The binder covered a surface of the sulfurtransferase complex subunit TusB, from an unclassified Oleiphilus, where strands and helices formed a largely hydrophobic patch rimmed by acidic residues and a lysine. The binder was a nanobody, numbered here sequentially along its chain. All structures and binding effects below were computed, and none was measured.

Target sequence: MSTLHSINLPPSSKSDWETLINGLNDTDDVILIEDACYATTDLSLVNRILERIPHIYTLESDTLSRGLEPPLNKQVILCNYEMFVQLSCEHTKVISWTR

Starting nanobody: EVQLQASGGGLVQAGGSLRLSCAASGRTRPFGSMAWFRQAPGKEREFVTAINWSEGITSYTDSVKGRFTISRDNAKNTVYLEMNSLKPEDTAVYYCATELTYRPTPSVRDDDYLYWGQGTQVTVSS

At the start, the nanobody's CDR3 ran along a target strand. Its L100 rested against target H55 and I77, while its T101 and Y102 hydrogen-bonded to the backbone of target L78. In CDR1, P30 lay on the target helix bearing M83, Q86 and L87, and R27 engaged the target's acidic D26–D29 stretch. Each mutant was built on the best design so far and compared with it.

## L100→I

The CDR3 replacement L100→I was predicted to destabilize the complex greatly and was discarded. Leucine had fitted against target H55 and I77, but with isoleucine the nanobody could not be placed reliably. Both side chains are hydrophobic and equal in size, so branching next to the backbone was probably the trouble.

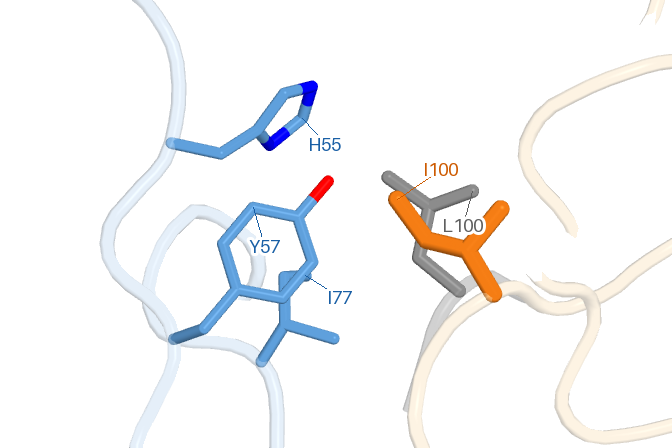
L100→I, with the old side chain in gray, the new one in orange and target H55, Y57 and I77 in blue. Only one of the repeated predictions is pictured each time, with dashes for its possible hydrogen bonds; the discussion ignores those that don't recur across predictions.

## T101→L

At the next CDR3 position, T101→L was also predicted to destabilize the complex severely. Threonine had touched target I77 and hydrogen-bonded to the L78 backbone, whereas the mutant had no dependable binding geometry. Leucine is larger and lacks a hydroxyl, which may suit it poorly to a spot so near the target's main chain.

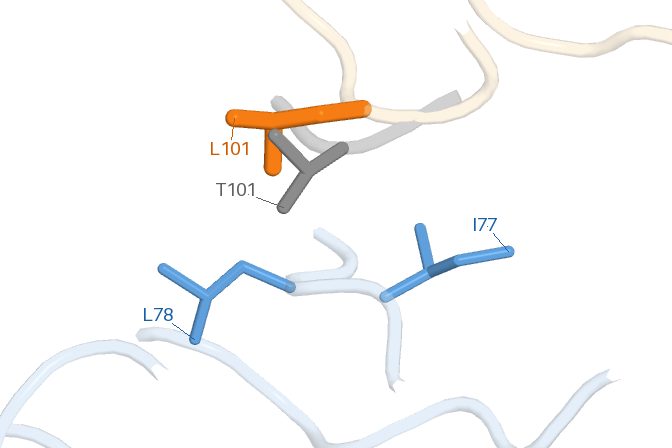
T101→L beside target I77 and L78.

## T101→N

T101→N was predicted to destabilize the complex, so threonine stayed. Asparagine preserved the hydrogen bond to the backbone of target L78, but leaned on L78 in place of I77. The surviving bond may explain why it fared less badly than leucine, though polarity alone was evidently not enough.

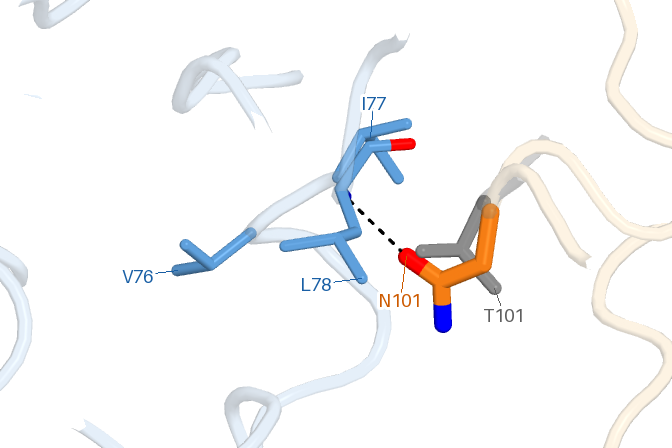
T101→N with target V76, I77 and L78.

## P30→K

In CDR1, P30→K was predicted to leave the stability of the complex about the same and was not adopted. Proline had covered target M83, Q86 and L87, while lysine only grazed Q86, and binder R27 lost its packing against target T27. Binder F31 settled onto target Y57, M83 and Q86, perhaps compensating for the proline.

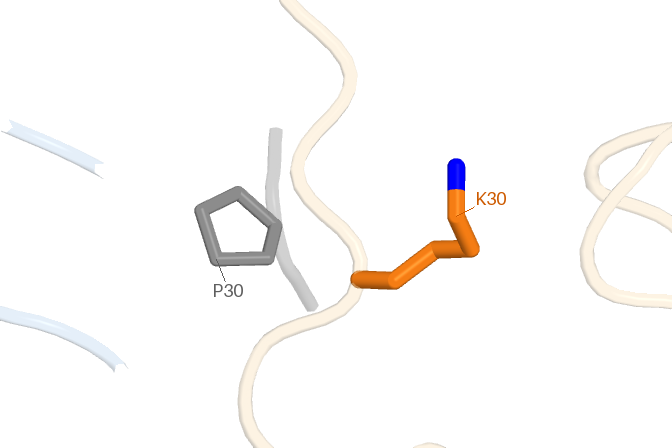
P30→K, with the old binder laid onto the new pose.

## T101→Y

Back in CDR3, T101→Y was predicted to destabilize the complex strongly. Threonine's contacts with target I77 and L78 gave way to an arrangement too uncertain to interpret. As with leucine, the likely cause was too much bulk against the target strand.

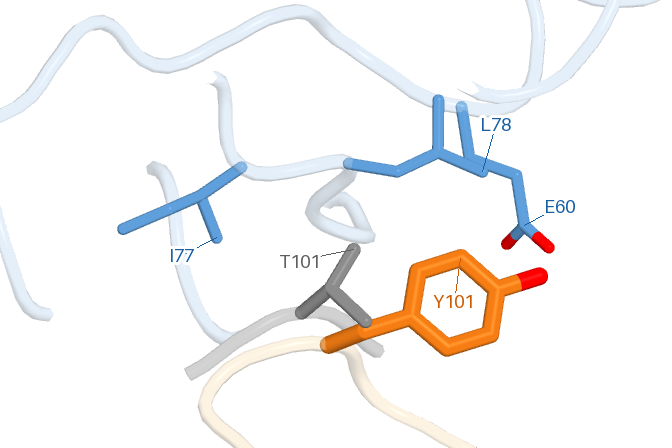
T101→Y near target E60, I77 and L78.

## Y102→M, D112→N and L114→Y

Together, the CDR3 replacements Y102→M, D112→N and L114→Y were predicted to destabilize the complex, and the mutant was dropped. Binder M102 still touched target M83 but lacked the tyrosine's packing against E60 and N80 and its main-chain hydrogen bond with L78. Binder position 112 remained marginal to target K74, while Y114 added target H55 and Q75 to leucine's contact with K74. The losses at 102 were a plausible cause, but this mutant could not separate the replacements.

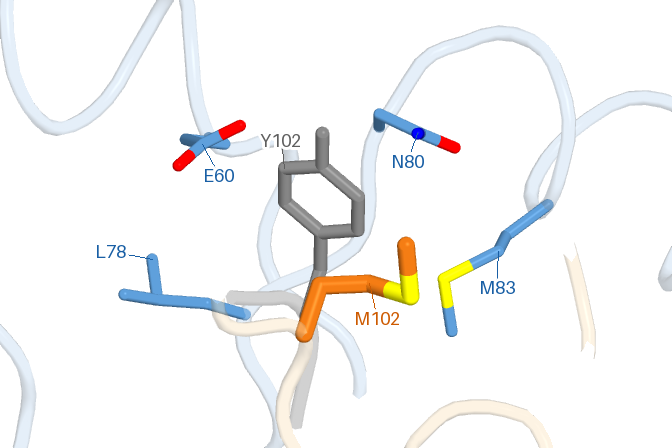
Y102→M with target E60, L78, N80 and M83.

## R29→N

The predicted stability of the complex hardly moved with R29→N in CDR1, and arginine was retained. It had only brushed target Y57 and E90, whereas asparagine hydrogen-bonded to Y57. A polar bond at the rim competes with water, which may be why it brought no clear benefit.

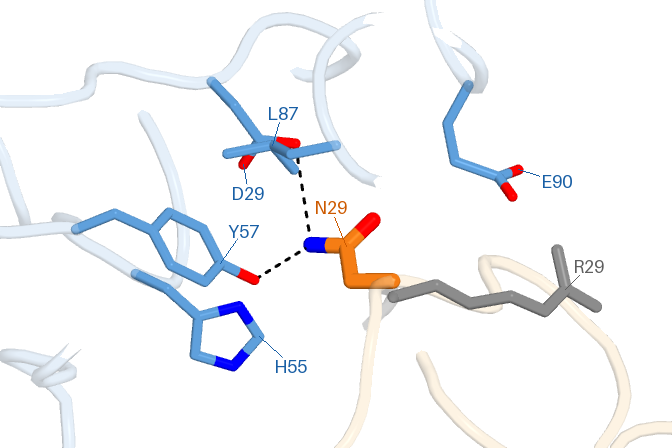
R29→N among target D29, H55, Y57, L87 and E90.

## F31→R

F31→R, also in CDR1, was predicted neither to stabilize nor to destabilize the complex appreciably and was set aside. Phenylalanine had scarcely reached target M83. Arginine lay along target M83 and L87, hydrogen-bonded to Y57 and formed a salt bridge with E90, and binder E1 met target P54. However, binder P30 came off the target helix, so gains and losses may have cancelled.

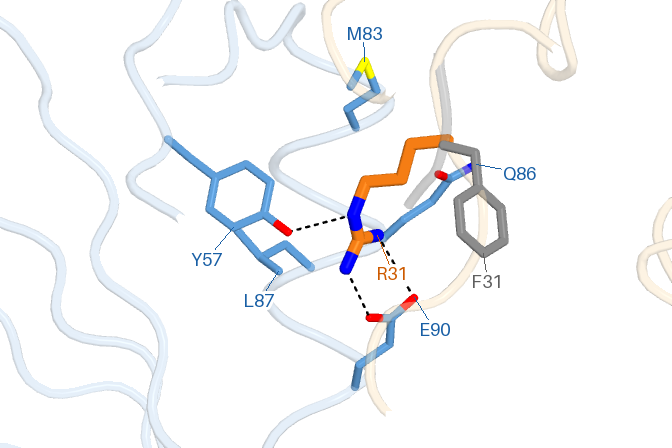
F31→R with target Y57, M83, Q86, L87 and E90.

## L114→Y

On its own, L114→Y near the end of CDR3 was predicted to stabilize the complex, and this mutant became the best design so far. Leucine had leaned on target K74, while tyrosine lay against H55, a reasonable partner for an aromatic ring. Binder S54 also gained a hydrogen bond to target E82, and binder D112 a salt bridge with target K74, so part of the benefit may have been indirect. This suggested that the earlier triple mutant had suffered from its other replacements.

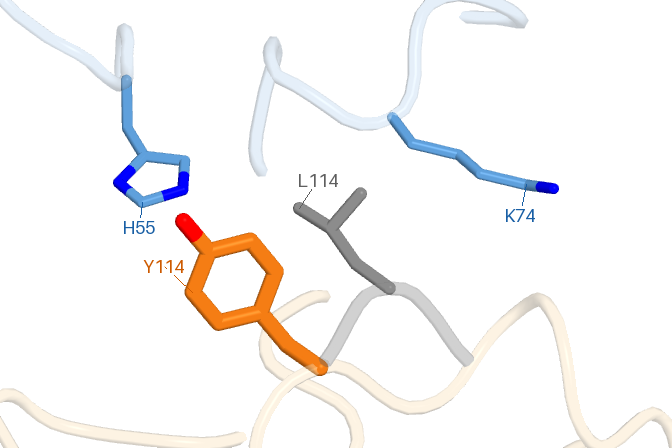
L114→Y beside target H55 and K74.

## R27→N, R29→Y and S54→Q

Combining R27→N and R29→Y in CDR1 with S54→Q in CDR2 was predicted to destabilize the complex greatly. In the best design so far, binder R27 now only skimmed the target, and binder R29 held the salt bridge with target D29. In the mutant, N27 made no lasting contact and Y29 merely grazed target D29 and Y57. Binder Q54 kept serine's hydrogen bond to target N80 but exchanged the one to E82 for packing, and binder D112 lost its bridge to target K74. Removing both arginines beside an acidic patch probably hurt, although no replacement could be singled out.

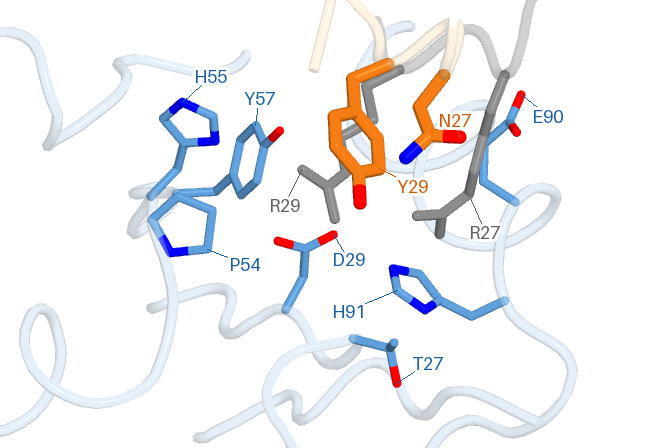
R29→Y and R27→N with target T27, D29, P54, H55, Y57, E90 and H91.

## F31→W

The CDR1 mutant F31→W was predicted to destabilize the complex and was not kept. Both phenylalanine and the larger tryptophan made only glancing contact with target M83, so the contacts did not explain the result.

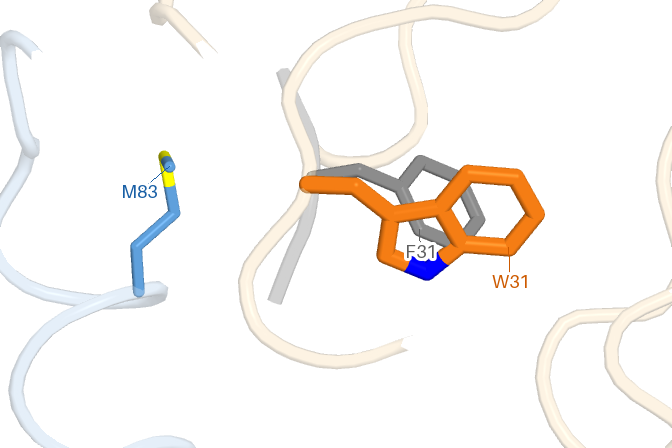
F31→W near target M83.

## R29→Y

Tried alone, R29→Y was predicted to destabilize the complex. Tyrosine rested against target E90 but could not reproduce arginine's salt bridge with target D29, and binder S54 lost its hydrogen bond to target E82. Asparagine had been tolerated here before that bridge formed, so the charge may have mattered only once it had a partner.

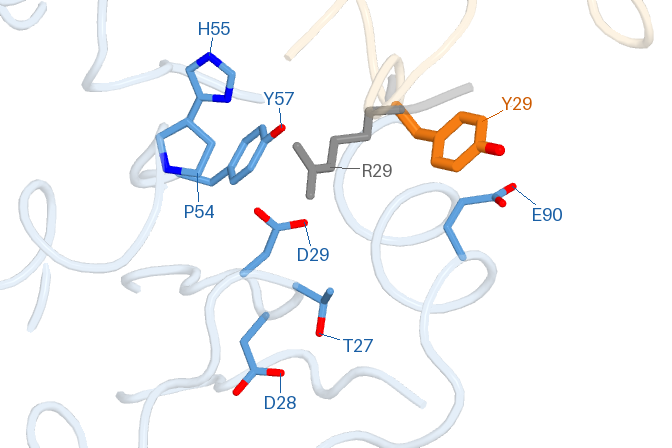
R29→Y with nearby target residues, including D29, Y57 and E90.

## T101→S

T101→S in CDR3 was predicted to stabilize the complex and was carried forward alongside Y114. Serine kept the hydrogen bond to the backbone of target L78, and its packing moved from I77 to L78. In CDR1, T28 met target H55, while R29 bonded through its backbone to target Y57 and switched its salt bridge from target D29 to E90. Given the results with leucine, asparagine and tyrosine, a hydroxyl with minimal bulk seemed to fit the strand best.

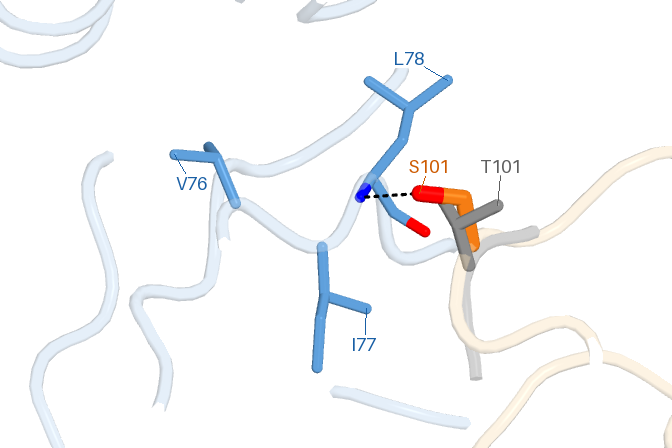
T101→S beside target V76, I77 and L78.

## L100→R

A large destabilization of the complex was predicted for L100→R, and leucine remained in CDR3. Arginine kept the contact with target I77 and added a hydrogen bond to Y57. Binder R29 regained its bridge to target D29, but binder R27, which had returned to the target's D26–D28 loop, lost its backbone hydrogen bonds and packing there. A long, charged side chain on this hydrophobic spot may have unseated CDR1.

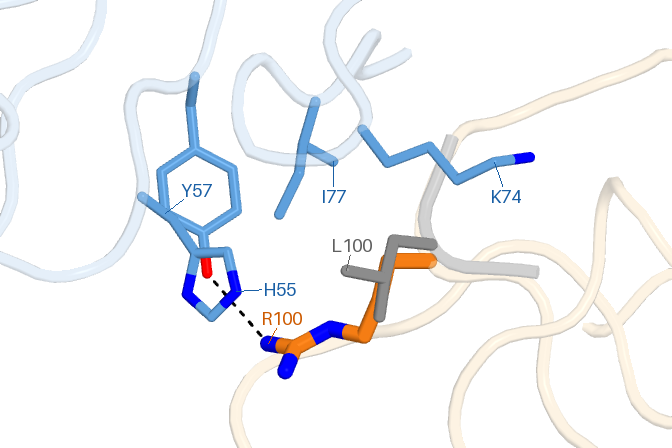
L100→R with target H55, Y57, K74 and I77.

## P30→Q, L100→T and D112→Y

The mutant carrying P30→Q in CDR1 with L100→T and D112→Y in CDR3 was predicted to destabilize the complex sharply. Glutamine gave up proline's contacts with target Y57, M83, Q86 and L87. Threonine still touched target I77, and binder position 112 stayed at the fringe of target K74. Binder R27 again left the acidic loop, although binder R29 picked up target D29, Y57 and L87. Threonine branches like isoleucine, making position 100 a suspect, but its effect was not isolated.

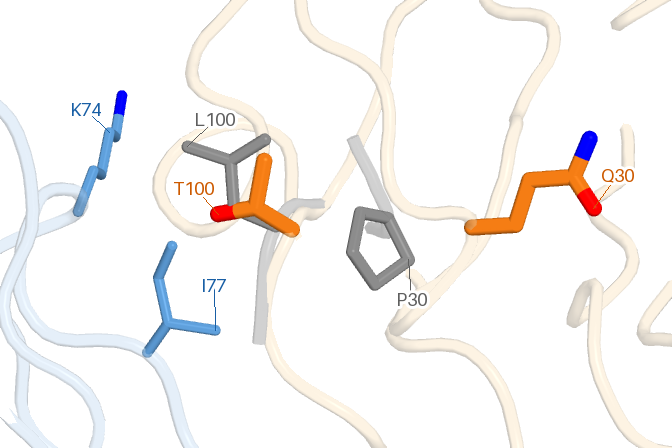
P30→Q and L100→T with target K74 and I77, the old binder laid onto the new pose.

## F31→Y, W53→L and Y114→D

F31→Y, W53→L and Y114→D, one in each CDR, were jointly predicted to stabilize the complex, and all were kept. Binder position 31 still barely reached target M83, and position 53 had no persistent contact before or after. Binder D114 traded tyrosine's packing against target H55, K74 and Q75 for a salt bridge with K74. That lysine also gained a bridge from binder E99 and a hydrogen bond from the backbone of binder D112. Elsewhere, binder R29 packed against target E90, and binder Y115 left target H55. Charge pairing around K74 was an appealing explanation, but the credit belonged to the set.

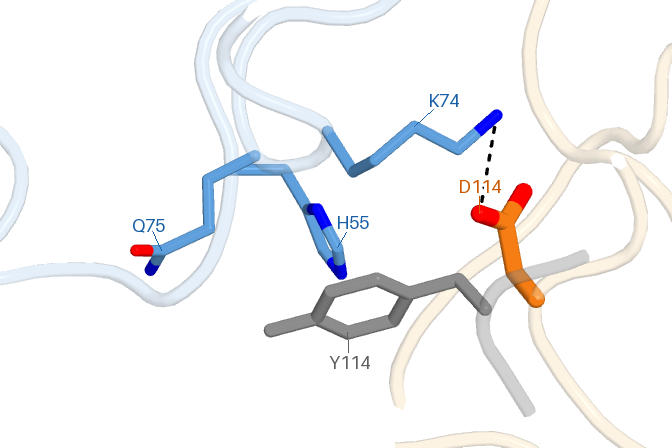
Y114→D beside target H55, K74 and Q75.

## The resulting design

The best design overall carried F31→Y, W53→L, T101→S and L114→D, the last by way of tyrosine. It was predicted to form a far more stable complex than the starting nanobody, and its interface was modelled with confidence.

Final nanobody: EVQLQASGGGLVQAGGSLRLSCAASGRTRPYGSMAWFRQAPGKEREFVTAINLSEGITSYTDSVKGRFTISRDNAKNTVYLEMNSLKPEDTAVYYCATELSYRPTPSVRDDDYDYWGQGTQVTVSS

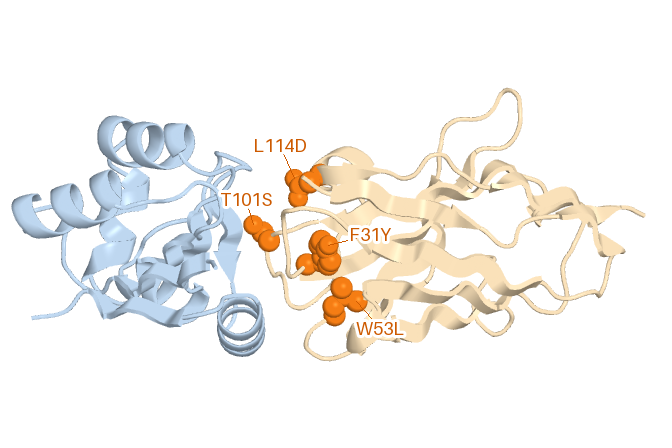
The whole final complex, with the target in pale blue, the binder in pale orange and side chains that differ from the start as orange spheres.

## What TusB wanted from a binder

The predictions favored a close fit of binder positions 100–102 along the target strand. That meant leucine at 100 against target H55 and I77, a small hydroxyl side chain at 101 bonded to the target's L78 backbone, and tyrosine at 102 spanning target E60, C79, N80 and M83. In CDR1, they favored arginines at 27 and 29 facing the target's acidic D26–D29 stretch and E90, with proline at 30 or a neighboring side chain covering the helix. At binder position 114, tyrosine improved on leucine, and aspartate paired with target K74 featured in the best combination.

The predictions argued against isoleucine or arginine at binder position 100, anything larger than threonine at 101, tyrosine at 29 and tryptophan at 31. New polar contacts brought no predicted gain when existing contacts on the target's helix or acidic loop were lost in exchange.